Interviewer: The target is the DUF559 domain-containing protein from Candidatus Lokiarchaeota archaeon, possibly just one domain of it.
Target sequence: MKVKDLYGNTSSWKLKGEIVSASDSRRRSNLHVSARKILYDLFPTIQILEEVPINPRLGKTQYLDFYINKIKLAIEVHGQQHYKFNTMFHASAQDFLNQKKLDADKKEWCLLNNITYIELPYNEKEEEWLNRIKHR
Starting nanobody, numbered straight along the chain: QVQLQESGGGLVQPGGSLRLSCAASGDTDSIASVGWYRQSPGKQRELVATIYVFGFTYHVYSVKGRFTISRENAKNAWYLQMNSLKPEDTGVYYCHARLGRGKESWGQGTQVTVSS

The predicted pose of the binder on its target:
Amino acid sequence: MKVKDLYGNTSSWKLKGEIVSASDSRRRSNLHVSARKILYDLFPTIQILEEVPINPRLGKTQYLDFYINKIKLAIEVHGQQHYKFNTMFHASAQDFLNQKKLDADKKEWCLLNNITYIELPYNEKEEEWLNRIKHR
Amino acid sequence: QVQLQESGGGLVQPGGSLRLSCAASGDTDSIASVGWYRQSPGKQRELVATIYVFGFTYHVYSVKGRFTISRENAKNAWYLQMNSLKPEDTGVYYCHARLGRGKESWGQGTQVTVSS
């Protein structure tokens, strides 16, 4: 698949990622596992990939939490650290701002490449997440 | 809460065609996908085809190329066009709505019989 980076350079995107069971919680947050269960329940006949590498900027790999290629849908689970500076997660205010920039780069890259980007915030209930996914 | 009503079943000769219809009422905006399942005597209910609200369709191998699931825009109605019917296709066909988080709704079923 041909994709563009944020500088407009075209490259070949080799779609990679993990295929895991809906119940596997190893090496993942509770929020991530909850999102996985919702997605597997919603899309039982479509392959869902996890931890999908993308390069919005040259030489800088980021990962989509979930990607469904058949419908061009990316799902990102955002914990509190994506919305608020917190010394438990960030060494400085600059580290928080850098995190926000990385989040924005993922979103922009998806939009540039005709991929629907859906954010699942930590402070919403699963019903609200479900509505975001169903009604994007 | 979503209610489903199937129609269009019947008796047909091998090689014939039928179109099943599924009408939904209630909270139809909550539907994420609609599917058709079938159950032959003495067997478990099995998936036949699914259509997602995004328009993506899935058909199981045994019906691919013969059956087509579709949705009527502007209406809460779904169809299963069944062509080149075989005796193996005989069974009760159920419309199924998936709402997410394990929530679902089933129709009452419509009999399809393919016999000489």
Every structure and every binding outcome discussed here is computed, not measured. The first candidate joins two substitutions, Tyr58His in CDR2 and Leu99Trp in CDR3. Do they reduce the binder's affinity for the target?

Designer: Yes, affinity is predicted to decrease, by a large margin, so the starting design stays as the template, the best design so far. There, the binder's Tyr58 packs against the target's Thr45, and the backbone of Leu99 hydrogen-bonds to the target's Lys134. The model finds no reliable placement for the candidate, so the new contacts of His58 and Trp99 can't be read. Either change, or both, could be responsible.

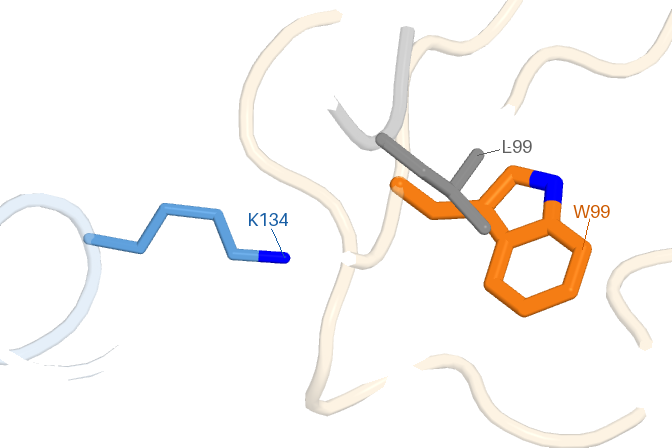
Leu99Trp laid onto the earlier design's pose, near the target's Lys134, with the old side chain in gray, the new one in orange and the target's residues in blue. These views use one predicted model apiece and draw its polar contacts as dashes; the description keeps to bonds found in a majority of the models.

Interviewer: True or false: Ser30Phe in CDR1 with Gly100Asp in CDR3 would boost the binder's affinity for the target.

Designer: False; the prediction is that affinity goes down, again by a lot, and the template is unchanged. In it, the backbone of Ser30 hydrogen-bonds to the target's Lys134, while Gly100 only grazes the target's Asp41, Leu42 and Leu130. The candidate has no dependable modelled pose. One possible factor is charge: Asp100 would put a negative side chain near the target's negative Asp41. The pair doesn't show how much Phe30 contributes.

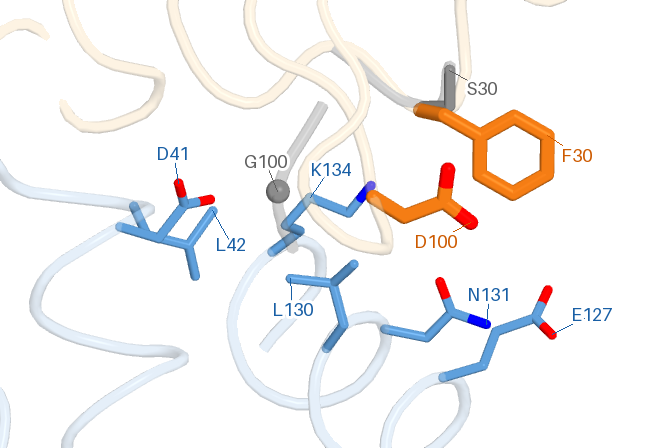
Gly100Asp and Ser30Phe laid onto the earlier design's pose, near the target's Asp41, Leu42, Glu127, Leu130, Asn131 and Lys134.

Interviewer: Next come Val53Trp in CDR2 and Gly102Lys in CDR3. Do they weaken or strengthen binding to the target?

Designer: They strengthen it, according to the prediction, and this candidate becomes the new template, carrying Trp53 and Lys102. Val53 had only a light touch on the target's Lys134. Trp53 packs against the target's Phe43, Ile133 and Lys134, and its side chain hydrogen-bonds to the backbone of Lys134. Lys102 gives up the backbone hydrogen bond that Gly102 made to the target's Asp41 and keeps only slight contact there. Elsewhere, the binder's Arg101 now packs on the target's Lys37 and Ile38, although Lys37 carries the same charge. Some packing by Ala32, Phe54 and Arg98 is lost. The large aromatic surface of Trp53 is a likely source of the gain, but the pair doesn't prove it.

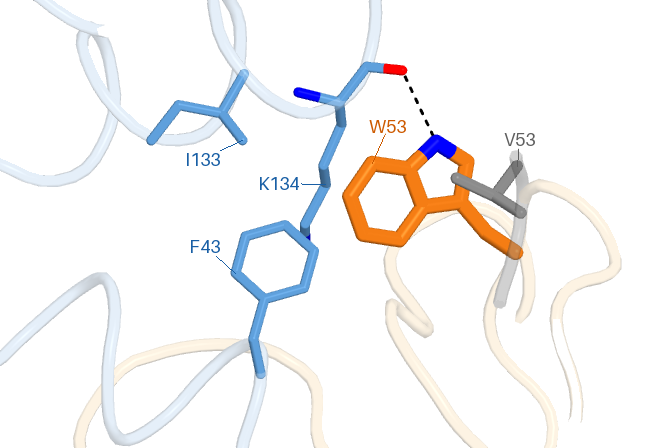
Val53Trp near the target's Phe43, Ile133 and Lys134.

Interviewer: On that template, does Phe56Trp in CDR2 together with Arg98Lys in CDR3 reduce affinity?

Designer: Yes, affinity is predicted to fall, though less steeply than with the first two candidates. The template keeps Phe56 and Arg98. Trp56 packs on the target's Ile46 and Lys70, just as Phe56 does. Lys98 seems to improve on Arg98, which barely meets the target's Asp41: it packs there and forms a salt bridge. The contacts therefore don't explain the loss. They do show that an added salt bridge is no guarantee of a better prediction.

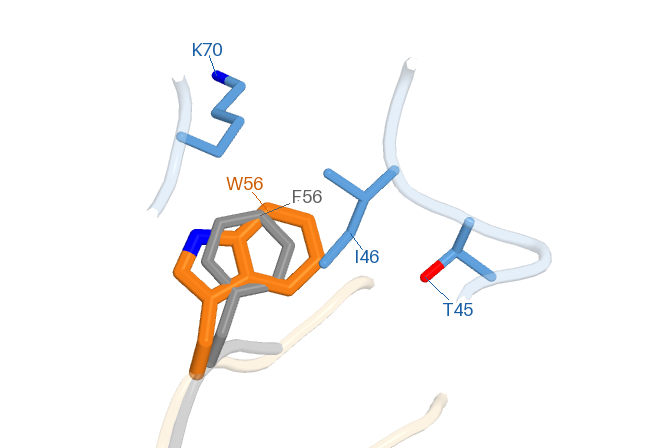
Phe56Trp near the target's Thr45, Ile46 and Lys70.

Interviewer: True or false: Phe54Tyr, a single substitution in CDR2, would boost affinity.

Designer: False; affinity is predicted to go down sharply, and Phe54 stays in the template. Phe54 packs on the target's Phe43 and Ile71, both nonpolar. Tyrosine keeps the aromatic ring but adds a polar hydroxyl, which probably suits such greasy surroundings less well. That is an inference, since the candidate's pose is too uncertain to show what Tyr54 touches. As the only change, though, the substitution accounts for the predicted drop.

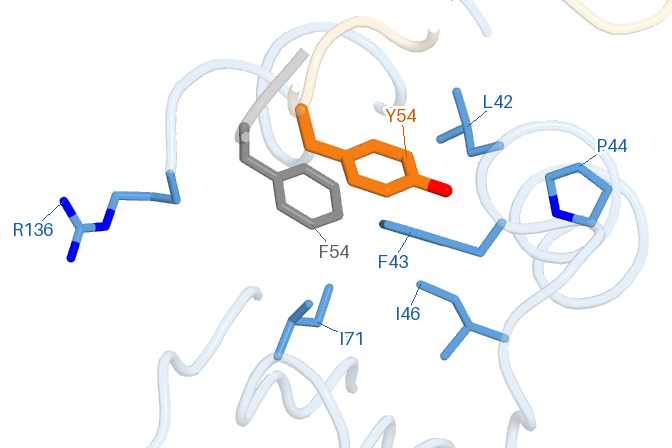
Phe54Tyr near the target's Leu42, Phe43, Pro44, Ile46, Ile71 and Arg136.

Interviewer: Tyr58Glu, also in CDR2 and also alone: does it weaken or strengthen binding?

Designer: It weakens binding, and the predicted loss is large, so Tyr58 stays. Glu58 still packs on the target's Thr45, as Tyr58 does, and it gains a salt bridge with the target's Lys70. The binder's Thr50 also begins to pack on Thr45. On contacts alone this looks like an improvement, yet the prediction goes the other way. Losing tyrosine's broad aromatic ring may cost more than the new charge pair returns.

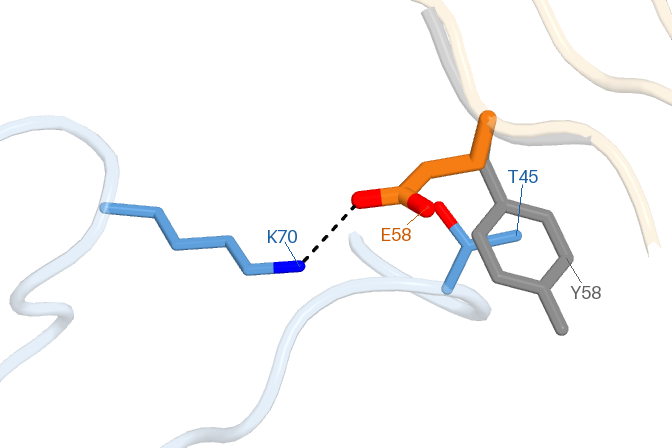
Tyr58Glu near the target's Thr45 and Lys70.

Interviewer: And with the opposite charge at that position, does Tyr58Lys reduce affinity?

Designer: Yes, a large decrease is predicted here too, and the template still has Tyr58. The contact at stake is the same packing on the target's Thr45. No trustworthy pose emerges for Lys58, so its own contacts are unknown. Like glutamate, lysine replaces a neutral aromatic ring with a flexible charged chain, and that shared feature may be what hurts.

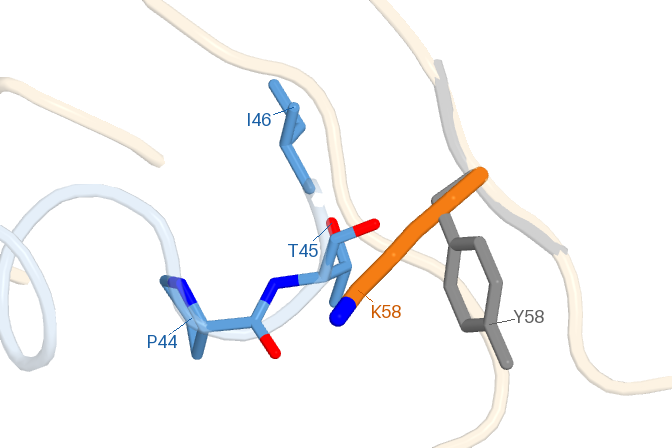
Tyr58Lys laid onto the earlier design's pose, near the target's Pro44, Thr45 and Ile46.

Interviewer: True or false: Phe54Tyr combined with Leu99Ile in CDR3 would boost affinity.

Designer: False; affinity is predicted to go down, and by a lot. The template keeps Phe54, packed on the target's Phe43 and Ile71, and Leu99, whose backbone hydrogen-bonds to the target's Lys134. The model can't place this candidate with confidence. Phe54Tyr is already predicted to be very harmful alone, so it could account for the result, which leaves the effect of Leu99Ile unknown.

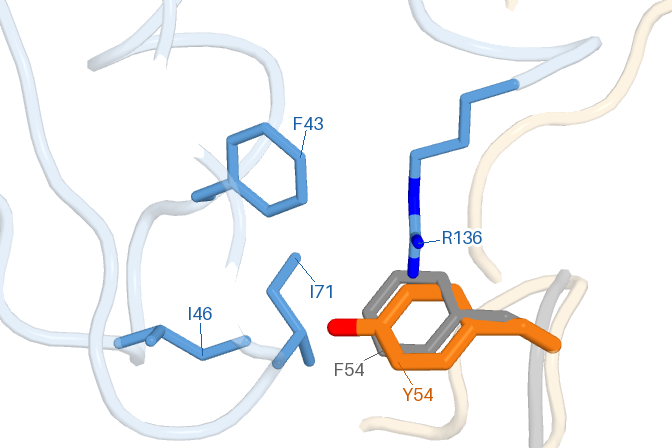
Phe54Tyr laid onto the earlier design's pose, near the target's Phe43, Ile46, Ile71 and Arg136.

Interviewer: Now Thr50Leu alone, in CDR2. Does it weaken or strengthen binding?

Designer: It is predicted to strengthen binding, and Leu50 joins Trp53 and Lys102 in the template. The visible change is small: Thr50 brushes the target's Thr45, whereas Leu50 brushes the target's Pro44. Leucine is the more nonpolar side chain, which may suit a neighbor like proline, but so slight a contact doesn't really explain the gain.

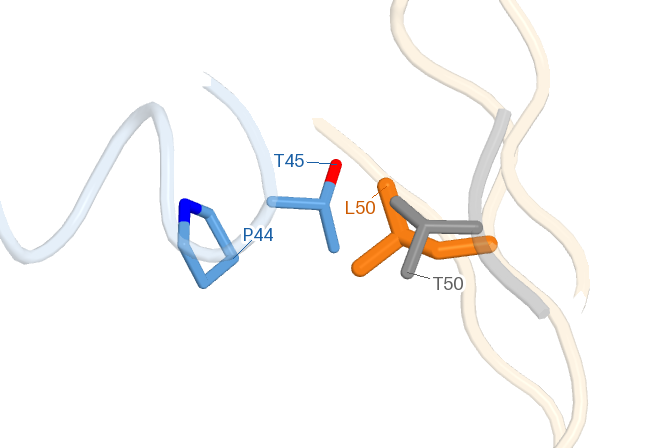
Thr50Leu near the target's Pro44 and Thr45.

Interviewer: Does pairing Trp53Val with Phe54Leu, both in CDR2, reduce affinity?

Designer: Yes, a large decrease is expected, and both aromatic residues stay in the template. Trp53 packs on the target's Phe43, Ile133 and Lys134, and its side chain hydrogen-bonds to the backbone of Lys134. Phe54 packs on the target's Phe43 and Ile71. The candidate's pose is unreliable, but valine and leucine are both smaller and lack a ring, and valine can't make a side-chain hydrogen bond. Losing aromatic surface next to Phe43 is a reasonable explanation, though the pair doesn't divide the blame.

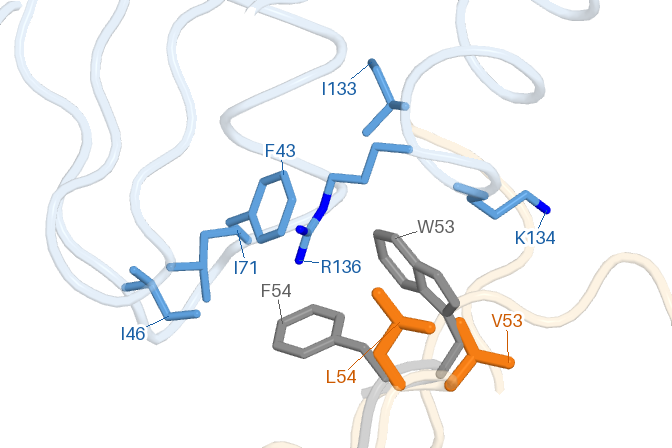
Phe54Leu and Trp53Val laid onto the earlier design's pose, near the target's Phe43, Ile46, Ile71, Ile133, Lys134 and Arg136.

Interviewer: True or false: Leu50Met in CDR2 with Gly100Ile in CDR3 would boost affinity.

Designer: False; affinity is predicted to go down, a clear loss but not one of the largest. The template keeps Leu50 and Gly100. Met50 packs on the target's Pro44 and Thr45, where Leu50 only brushes Pro44, and Ile100 packs on the target's Leu130, which Gly100 hardly meets. Other contacts shift: the backbone hydrogen bond to the target's Lys134 passes from Ser30 to Asp29, and Arg101 loses its packing on the target's Lys37. With gains and losses mixed, the contacts don't settle why this candidate does worse.

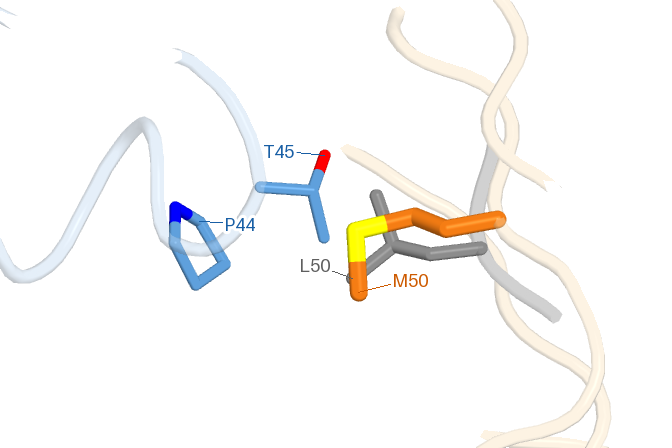
Leu50Met near the target's Pro44 and Thr45.

Interviewer: Tyr52Ile in CDR2 and Arg101Lys in CDR3: do they weaken or strengthen binding?

Designer: They weaken it, with a large predicted loss, so the template keeps Tyr52 and Arg101. Tyr52 packs on the target's Phe43, Pro44 and Ile46 and hydrogen-bonds to Thr45, including its backbone. Arg101 forms a salt bridge with the target's Asp41, packs on Lys37 and Ile38, and hydrogen-bonds through its own backbone to Glu126. The candidate has no pose worth reading. Isoleucine's side chain can't form hydrogen bonds, so that loss probably matters, but the share due to Lys101 is unknown.

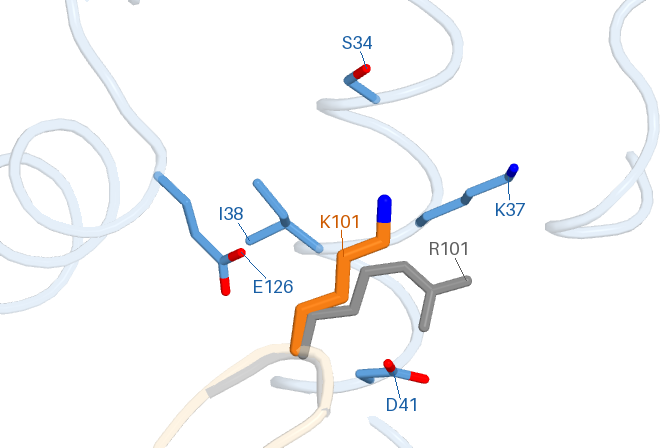
Arg101Lys laid onto the earlier design's pose, near the target's Ser34, Lys37, Ile38, Asp41 and Glu126.

Interviewer: Does Ser30Arg in CDR1 with Leu50Gly in CDR2 reduce affinity?

Designer: Yes, it is predicted to decrease greatly, and the template is unchanged. Arg30 keeps the backbone hydrogen bond to the target's Lys134 and adds a salt bridge with the target's Glu127. Gly50 has no lasting contact with the target, where Leu50 had a slight one. Removing leucine's nonpolar side chain may contribute, but the two changes can't be separated. The new salt bridge, at least, doesn't rescue the candidate.

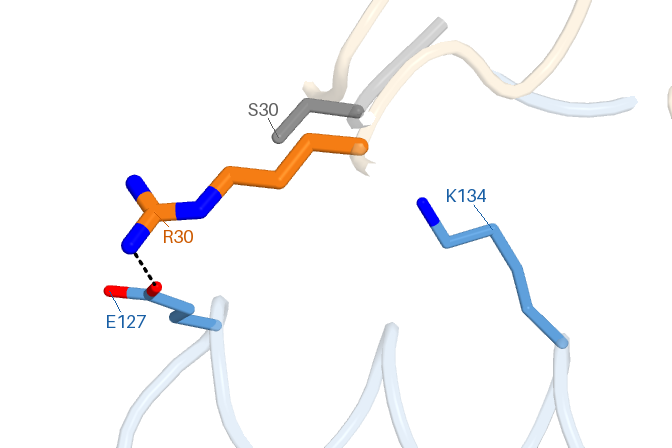
Ser30Arg near the target's Glu127 and Lys134.

Interviewer: True or false: Gly100Arg with Arg101Lys, neighbors in CDR3, would boost affinity.

Designer: False; affinity is predicted to go down, once more by a wide margin. The template keeps Gly100, which lightly touches the target's Glu126 and Leu130, and Arg101, with its salt bridge to the target's Asp41. The model gives no firm pose for the candidate. Lys101 keeps the positive charge, so charge loss there isn't the explanation. A bulky Arg100 where glycine has no side chain may be hard to fit, but the pair leaves that open.

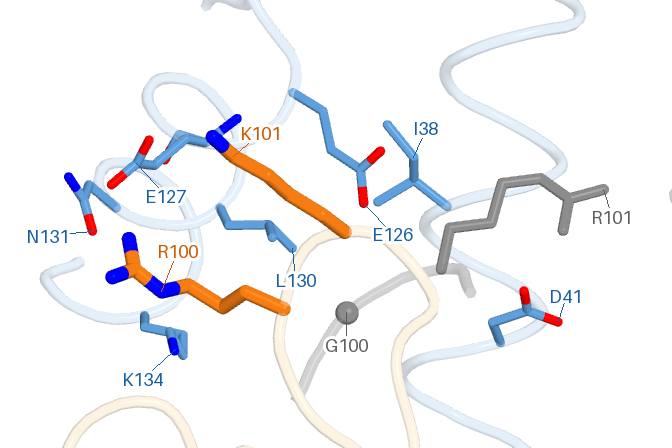
Arg101Lys and Gly100Arg laid onto the earlier design's pose, near the target's Ile38, Asp41, Glu126, Glu127, Leu130, Asn131 and Lys134.

Interviewer: Phe54Leu, this time as a single substitution in CDR2: does it weaken or strengthen binding?

Designer: It weakens binding, by a large predicted margin, and Phe54 stays. Leu54 still packs on the target's Ile71 but loses the target's Phe43. Two hydrogen bonds appear elsewhere: the Arg98 side chain to the backbone of the target's Asp41, and the Leu99 backbone to the target's Lys134. They don't make up the difference. Leucine is nonpolar but has no ring, so the lost aromatic contact with Phe43 is the likely cost.

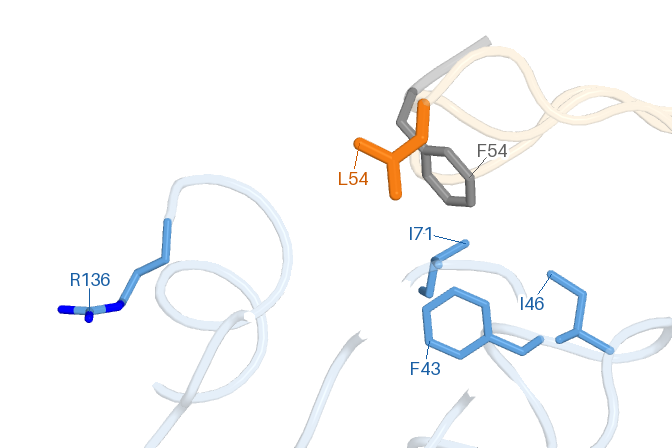
Phe54Leu near the target's Phe43, Ile46, Ile71 and Arg136.

Interviewer: Which design stands as the overall best?

Designer: The template with Thr50Leu, Val53Trp and Gly102Lys. It is predicted to bind far better than the starting design, though confidence in its modelled interface is only moderate.
Best design: QVQLQESGGGLVQPGGSLRLSCAASGDTDSIASVGWYRQSPGKQRELVALIYWFGFTYHVYSVKGRFTISRENAKNAWYLQMNSLKPEDTGVYYCHARLGRKKESWGQGTQVTVSS

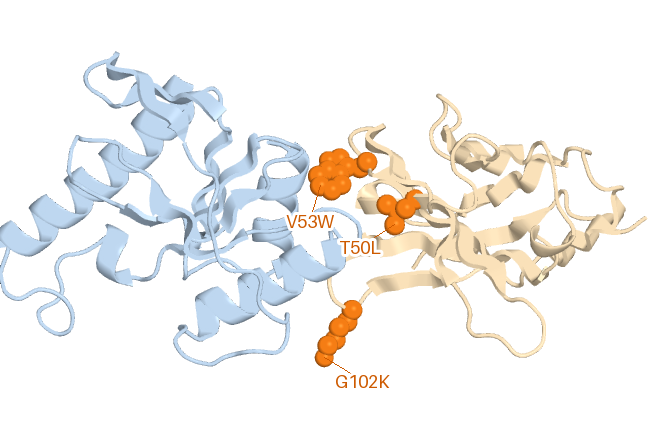
The whole complex, with the target in pale blue, the binder in pale orange, and the side chains that differ from the start, at positions 50, 53 and 102, as orange spheres.

Interviewer: So what does this target want from a binder?

Designer: The predictions favor an aromatic CDR2 set against the target's Phe43, Pro44, Thr45, Ile46 and Ile71. The clearest lesson is at position 54, which needs phenylalanine: tyrosine keeps the ring but adds polarity, leucine stays nonpolar but loses the ring, and each fails alone. Position 58 favors tyrosine, since glutamate and lysine each fail alone.

Position 53 appears to suit tryptophan, which reaches the target's Phe43, Ile133 and Lys134, although it was only ever changed alongside another residue. Tyr52 looks valuable for combining packing with hydrogen bonds, with the same caution. At position 50, leucine beats threonine on its own; methionine and glycine do worse, but only in pairs.

In CDR3, the predictions favor keeping Arg101, which faces the target's Asp41, and leaving Gly100 small. Both lessons rest on paired changes, as does any benefit from Lys102. Above all, avoid trading a well-packed aromatic residue for a new charge or hydrogen bond: several candidates gain such contacts and are still predicted to bind less well.